Client: The target is DNA polymerase subunit beta from a Candidatus Bathyarchaeota archaeon.

Target sequence: MSKLVRDWRFWCEAIAKAAGEILGSCRVYVFGSVVKGRVTGGSDVDVLIVANQLPRNFRVRGKLKADIEEAANLPLYHPFEIHLATGKEVEENPIYREAVNSGVALPVRKVEK

Starting minibinder: MSIEEKAKEIDEKVKEKIEAFLKGDGDEEELRKLAKIMKELEDNNDIEEFYASRFDRMYRFIKKKIQ

Folding the sequences together gives this model.
């Protein structure tokens, strides 16, 4: 799995592009050990996607994550842990607050009006 | 066994069979059977978001490759 983690910036940018296409307006942050430079072969890569609105049903959120992974051309099995959250959920979660404050923010392509 | 433990077990079994399938050693009928079990578990239970996402990707993969 080290190739995907080694190229994490490329893949996380693909995830961010897919998130923008599927969710519209959102913000994307990479956090965890990869940002701290302590990447090992067993590390995963945490990607936080903050959207204005998300379905409350976690099964439906699971389908959204699957859509994003497919659009990003991720293999079926990969080390990227994608987290979907609203701004309110970020405010309520110290780990997500840290991701927003200290993580690597990625560009998200905006949908044209 | 908890629902989440059942989901983890099914995830591991499906992963093994998909990997075998990709190597040319797979059994299509076994994958179809596992896909039905995944869908039944998901339809009748509130499983964790991680497994809901994983099962959906596995289901899409199985449908594309063997149907």
């Amino acid at each position: 799995m080290s190739k995907l983690v080694r190229d994490w910036r490329f893949w996380c940018e693909a995830i961010a592009k897919a998130a923008g296409e599927i969710l519209g307006s959102c913000r994307v942050y990479v956090f965890g050990s990869v940002v701290k430079g302590r990447v090992t072969g067993g590390s995963d890569v945490d990607v936080l996607i903050v959207a204005n609105q998300l379905p409350r049903n976690f099964r439906v959120r699971g389908k959204l994550k699957a859509d994003i992974e497919e659009a990003a051309n991720l293999p079926l099995y990969h080390p990227f842990e994608i987290h979907l959250a609203t701004g309110k959920e970020v405010e309520e979660n110290p780990i997500y607050r840290e991701a927003v404050n200290s993580g690597v923010a990625l560009p998200v392509r905006k949908v044209e009006k | 066994m908890s629902i989440e433990e059942k989901a983890k077990e099914i995830d591991e079994k499906v992963k093994e069979k998909i990997e075998a399938f990709l190597k040319g050693d797979g059994d299509e009928e076994e994958l179809r059977k596992l896909a039905k079990i995944m869908k039944e578990l998901e339809d009748n239970n509130d499983i964790e978001e991680f497994y809901a996402s994983r099962f959906d990707r596995m289901y899409r993969f199985i449908k594309k490759k063997i149907q």

Consultant: Every structure and effect on binding here is computed, not measured.

Client: Do binder mutations M58Q, R60F and K64R increase binding, decrease it or leave it unchanged?

Consultant: Predicted binding increases, making this the incumbent. The starting design has no reliable placement on the target. Now, in binder helix 3, Q58 lies against target L76 and Y77 and hydrogen-bonds to Y77, while R64 forms a salt bridge with target E70. F60 finds no lasting partner. Their separate contributions are unknown.

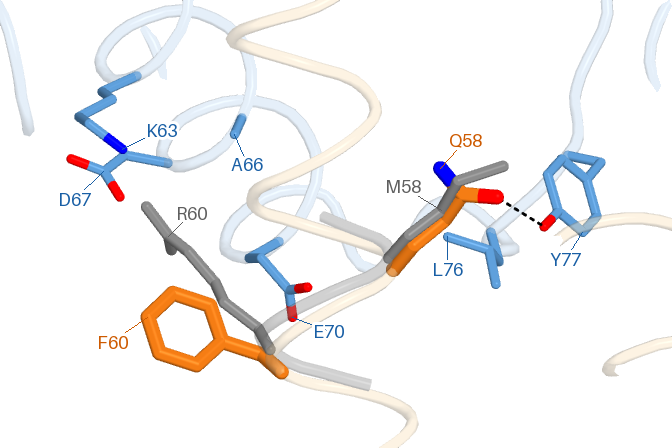
M58Q and R60F near target E70, L76 and Y77, with old side chains gray, new ones orange and target residues blue. Dashes in these pictures mark polar contacts in a single prediction; the text follows the consensus of the predictions, so the two can differ.

Client: Is complex formation favoured or disfavoured by K15R, E42M and F50K?

Consultant: Disfavoured, in the prediction, so the incumbent stays. In helix 2, M42 keeps the backbone hydrogen bond to target R59 but loses glutamate's packing there and its salt bridge to target K63. R15 meets target Y77 as lysine does, and position 50 stays unengaged. Binder D56 also loses its bridge to K63, and binder Q58 its packing on Y77.

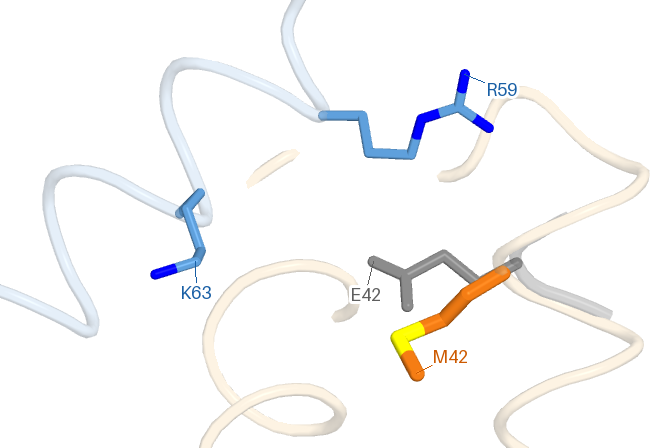
E42M beside target R59 and K63.

Client: What verdict would you give M38Q?

Consultant: Strongly unfavourable; predicted binding drops and the binder cannot be placed reliably. Contacts don't explain it, since M38 in helix 2 has no persistent target partner. Perhaps methionine supports the binder's own fold in a way polar glutamine cannot.

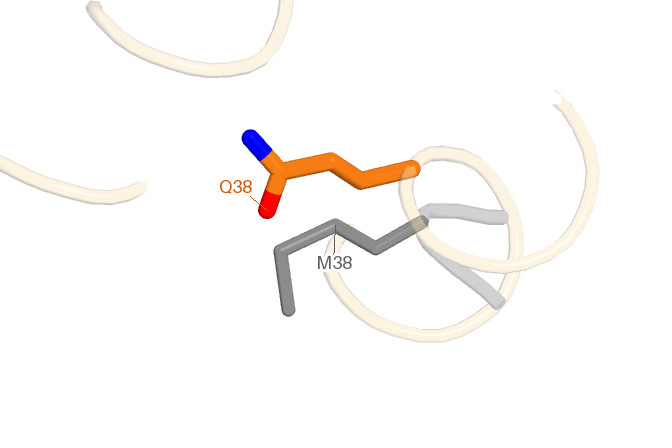
M38Q overlaid on the incumbent's pose, with no target residue near enough to draw.

Client: How would you classify E42M, F50K and D56Y?

Consultant: Predicted binding increases, and all three are kept. In helix 3, D56 bridges to target K63 but sits near the like-charged target D67. Y56 rests on target K63 and A66, plausibly trading that conflict for broad packing. M42 keeps only its backbone bond, and K50 grazes target K65. E42M and F50K also appear in the losing second round, which points toward tyrosine, though K15R's absence clouds the comparison.

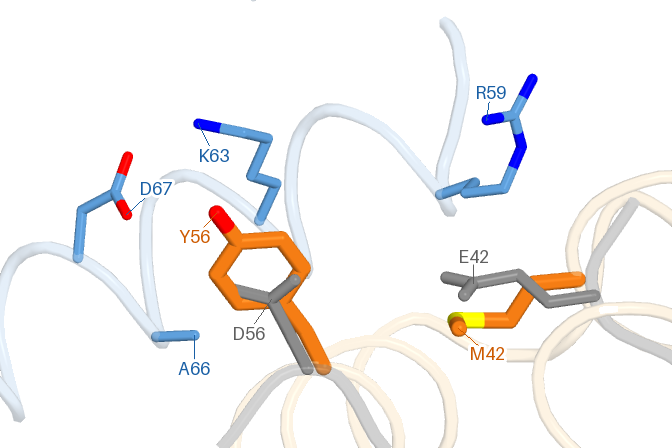
D56Y and E42M with target R59, K63, A66 and D67.

Client: Do N45R, E49D and Q58R favour the complex?

Consultant: They strongly disfavour it in the model, and no dependable arrangement remains. In the incumbent, loop residue N45 brushes target R59, E49 bridges to target K65, and Q58 hydrogen-bonds to target Y77. Arginine at 45 might repel R59, and at 58 might fit poorly, but no single mutation can be blamed.

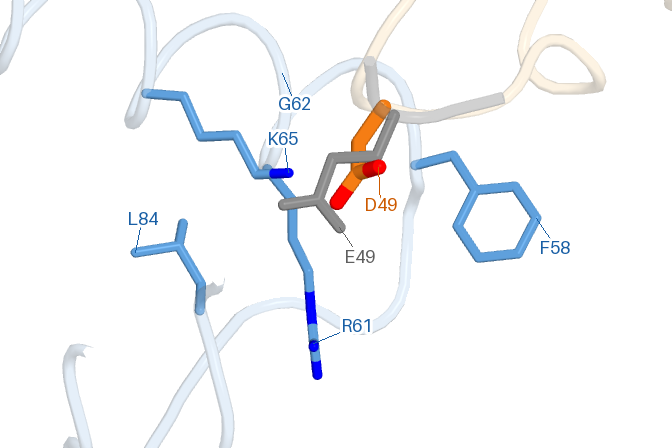
E49D among target F58, R61, G62 and K65.

Client: And your verdict on E49K?

Consultant: Unfavourable; expected binding goes down. E49, in helix 3, lies against target R61 and K65 and pairs with K65's charge. Lysine gives that up and touches target F58 instead, while binder R57 loses packing on target E70. This positive patch apparently prefers an acid.

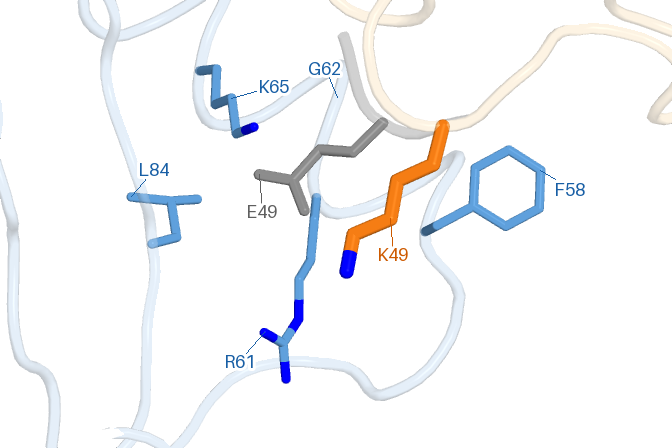
E49K with target F58, R61 and K65.

Client: Which way do S53R, R57Y and R64N move binding?

Consultant: Sharply down, by prediction, leaving the binder's placement uncertain. The incumbent's R57 bridges to target E69 and E70 and hydrogen-bonds to the backbone of target L74 and P75, while R64 also pairs with E70. Neutral replacements cannot make those salt bridges. Arginine may also be too bulky where S53 meets target G62 and K65.

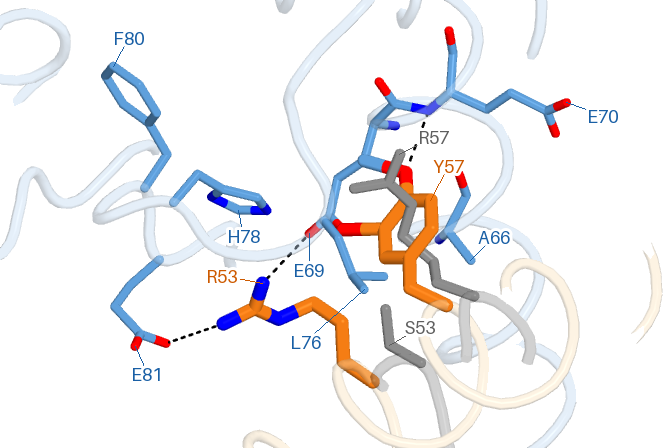
R57Y and S53R near target A66, E69, E70 and L76.

Client: Does S53A favour or disfavour the complex?

Consultant: It favours the modelled complex and joins the incumbent. Alanine sits against target G62 and K65 just as serine does, and binder D46 gains a hydrogen bond to target N57. Glycine lets helices approach closely, so a small, helix-friendly side chain probably suits this spot.

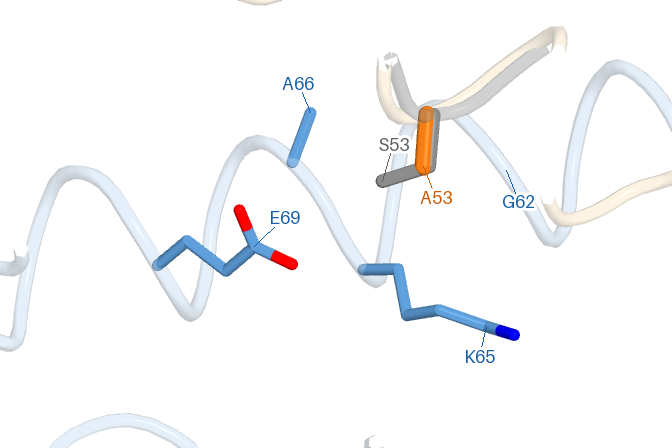
S53A facing target G62 and K65.

Client: How do you judge V14M, E49W and A53H?

Consultant: Very unfavourable; predicted binding falls and the docking becomes unreliable. Tryptophan removes the acid that pairs with target K65, and histidine probably crowds target G62. V14, in helix 1, only skims target Y77, so its role is unclear.

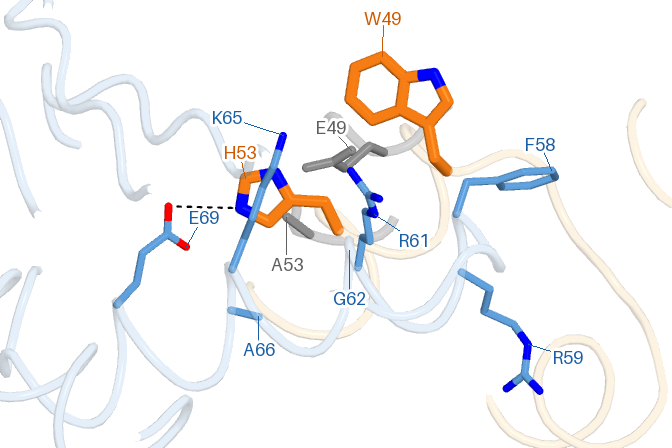
A53H and E49W near target F58, R61, G62 and K65.

Client: What effect does E49D have by itself?

Consultant: Predicted binding increases, and it is carried forward. Aspartate keeps the salt bridge to target K65 and the packing on R61 and K65, and adds target F58. Binder D46 also settles against target N57. The shorter acid may allow a closer fit, suggesting that the fifth round's trouble lies with the other mutations, although position 53 has since changed.

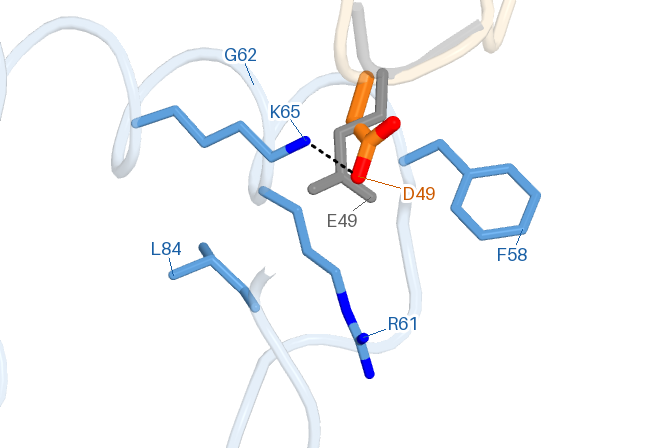
E49D alongside target F58, R61 and K65.

Client: Is the complex favoured by A52V, F61V and R64P?

Consultant: It is heavily disfavoured in the prediction, with no trustworthy placement. In the incumbent, A52 touches target R59, F61 covers target L76, and R64 bridges to target E70. Valine could crowd the first site and underfill the second, while proline removes the charge and tends to disrupt helices.

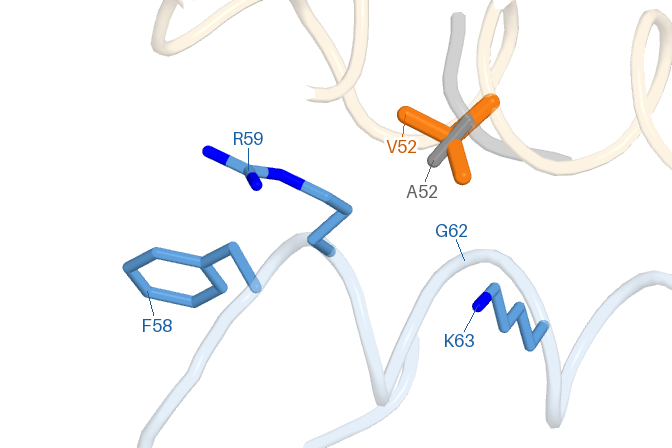
A52V near target F58, R59, G62 and K63.

Client: What is the verdict on R54W and Q58L?

Consultant: Strongly unfavourable; expected binding drops and the binder's position is unresolved. Both original residues lean on target Y77, and Q58 hydrogen-bonds to it, which leucine's side chain cannot do. More hydrophobicity alone seems insufficient at this loop, though either mutation could be responsible.

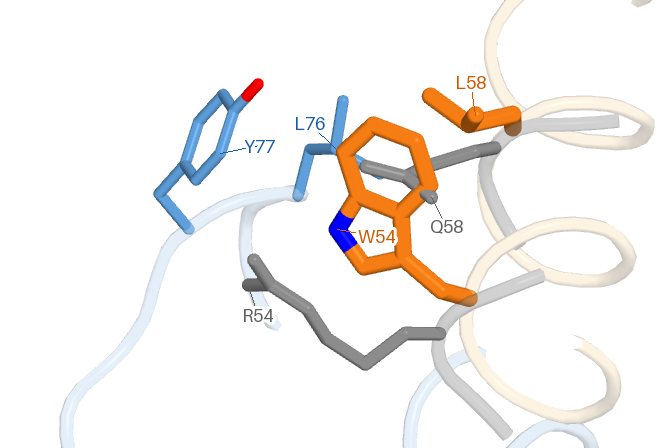
Q58L and R54W beside target L76 and Y77.

Client: Classify D46E, D49L and K50D.

Consultant: A large predicted decrease. In the binder's loop, D46 hydrogen-bonds to the backbone of target F58 and R59, whereas the longer E46 only grazes F58. L49 touches target R61 and G62 but loses the bridge to K65, and binder A52 leaves target R59. D50 picks up a bridge to K65, apparently not enough to compensate.

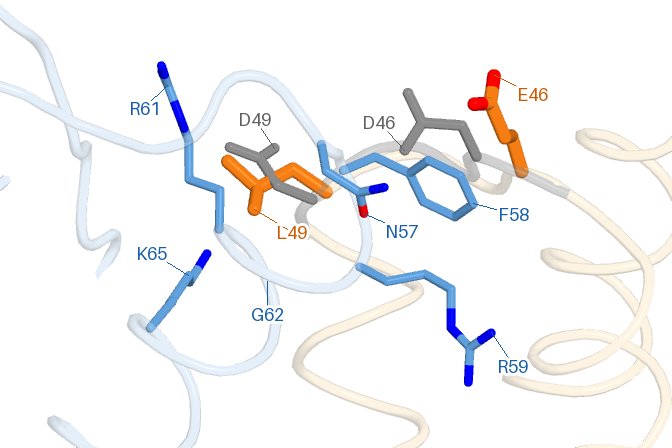
D49L and D46E with target N57, F58, R59, R61 and K65.

Client: Do K15R, K39I and F60Y favour complex formation?

Consultant: They do in the model, and this becomes the incumbent. Where F60 has no lasting contact, Y60 hydrogen-bonds to target D67 and rests on E70, so its hydroxyl is a plausible contributor. R15 stays on target Y77, I39 brushes target R59, and binder D43 gains a salt bridge to R59. The gain comes despite binder D46 losing its hold on target N57 and F58.

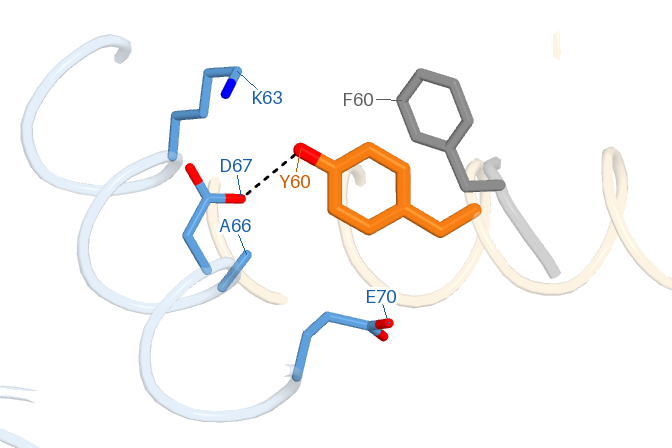
F60Y near target K63, A66, D67 and E70.

Client: Your verdict on R15G and I18L?

Consultant: Very unfavourable; predicted binding goes down. In helix 1, R15 lies against target Y77 and I18 against target L76. Both replacements make only glancing contact, and binder Q58 loses its packing on that pair. Glycine removes a side chain and leucine changes the shape, probably loosening the grip on this loop.

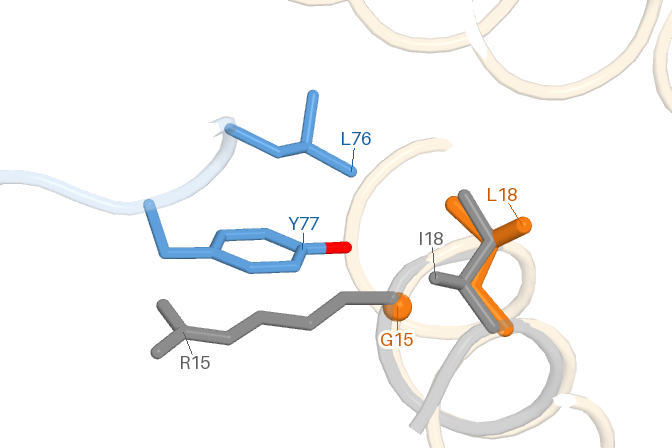
I18L and R15G beside target L76 and Y77.

Client: Do L41F and E48S raise or lower binding?

Consultant: Predicted binding rises, and both are kept. Their own contacts don't explain it: position 41 in helix 2 stays unengaged, and loop position 48 still just grazes target F58. Elsewhere, binder I47 and A52 gain packing on target R59, and binder Y60 a hydrogen bond to target K63, suggesting an indirect adjustment.

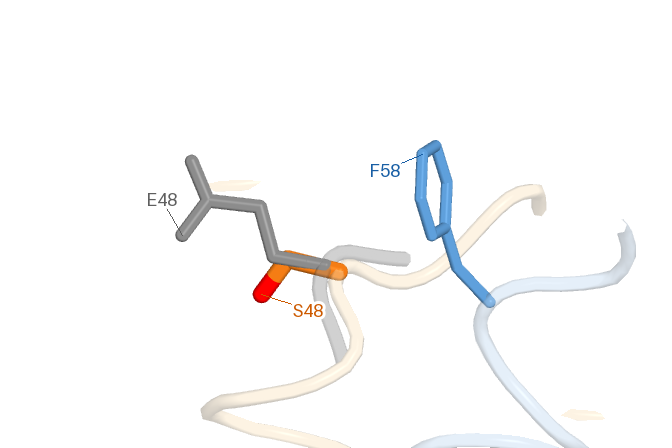
E48S next to target F58.

Client: Which design is best overall?

Consultant: That last one, with a confidently modelled interface and far better predicted binding than the start. It carries K15R, K39I, L41F, E42M, E48S, E49D, F50K, S53A, D56Y, M58Q, F60Y and K64R.

Final sequence: MSIEEKAKEIDEKVREKIEAFLKGDGDEEELRKLAKIMIEFMDNNDISDKYAARFYRQYYFIKRKIQ

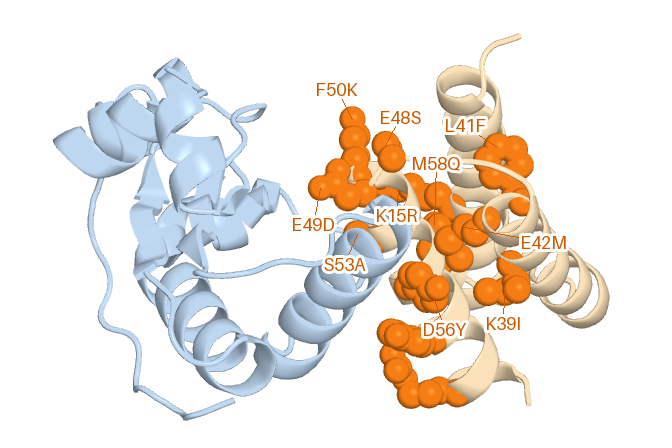
The whole final complex, target pale blue and binder pale orange, with side chains that differ from the start as orange spheres.

Client: So what does this target want from a binder?

Consultant: The predictions favour binder helix 3 lying along the target's helix with matching charges: a short acid at 49 for target K65, and arginines at 57 and 64 for target E69 and E70. Between these, they favour small alanines at 52 and 53, and tyrosines at 56 and 60 that both pack and hydrogen-bond.

Binder R15, I18, Q58 and F61 hold the target's L76 and Y77 loop, with glutamine supplying a hydrogen bond. Binder M42, D43 and I47 surround target R59.

The predictions argue against lysine at 49, and against glutamine at 38 despite its lack of target contact. Less certainly, since these mutations come in groups, they discourage bulk at 52 or 53, losing the arginines at 57 and 64, replacing Q58, and thinning the packing around target L76 and Y77.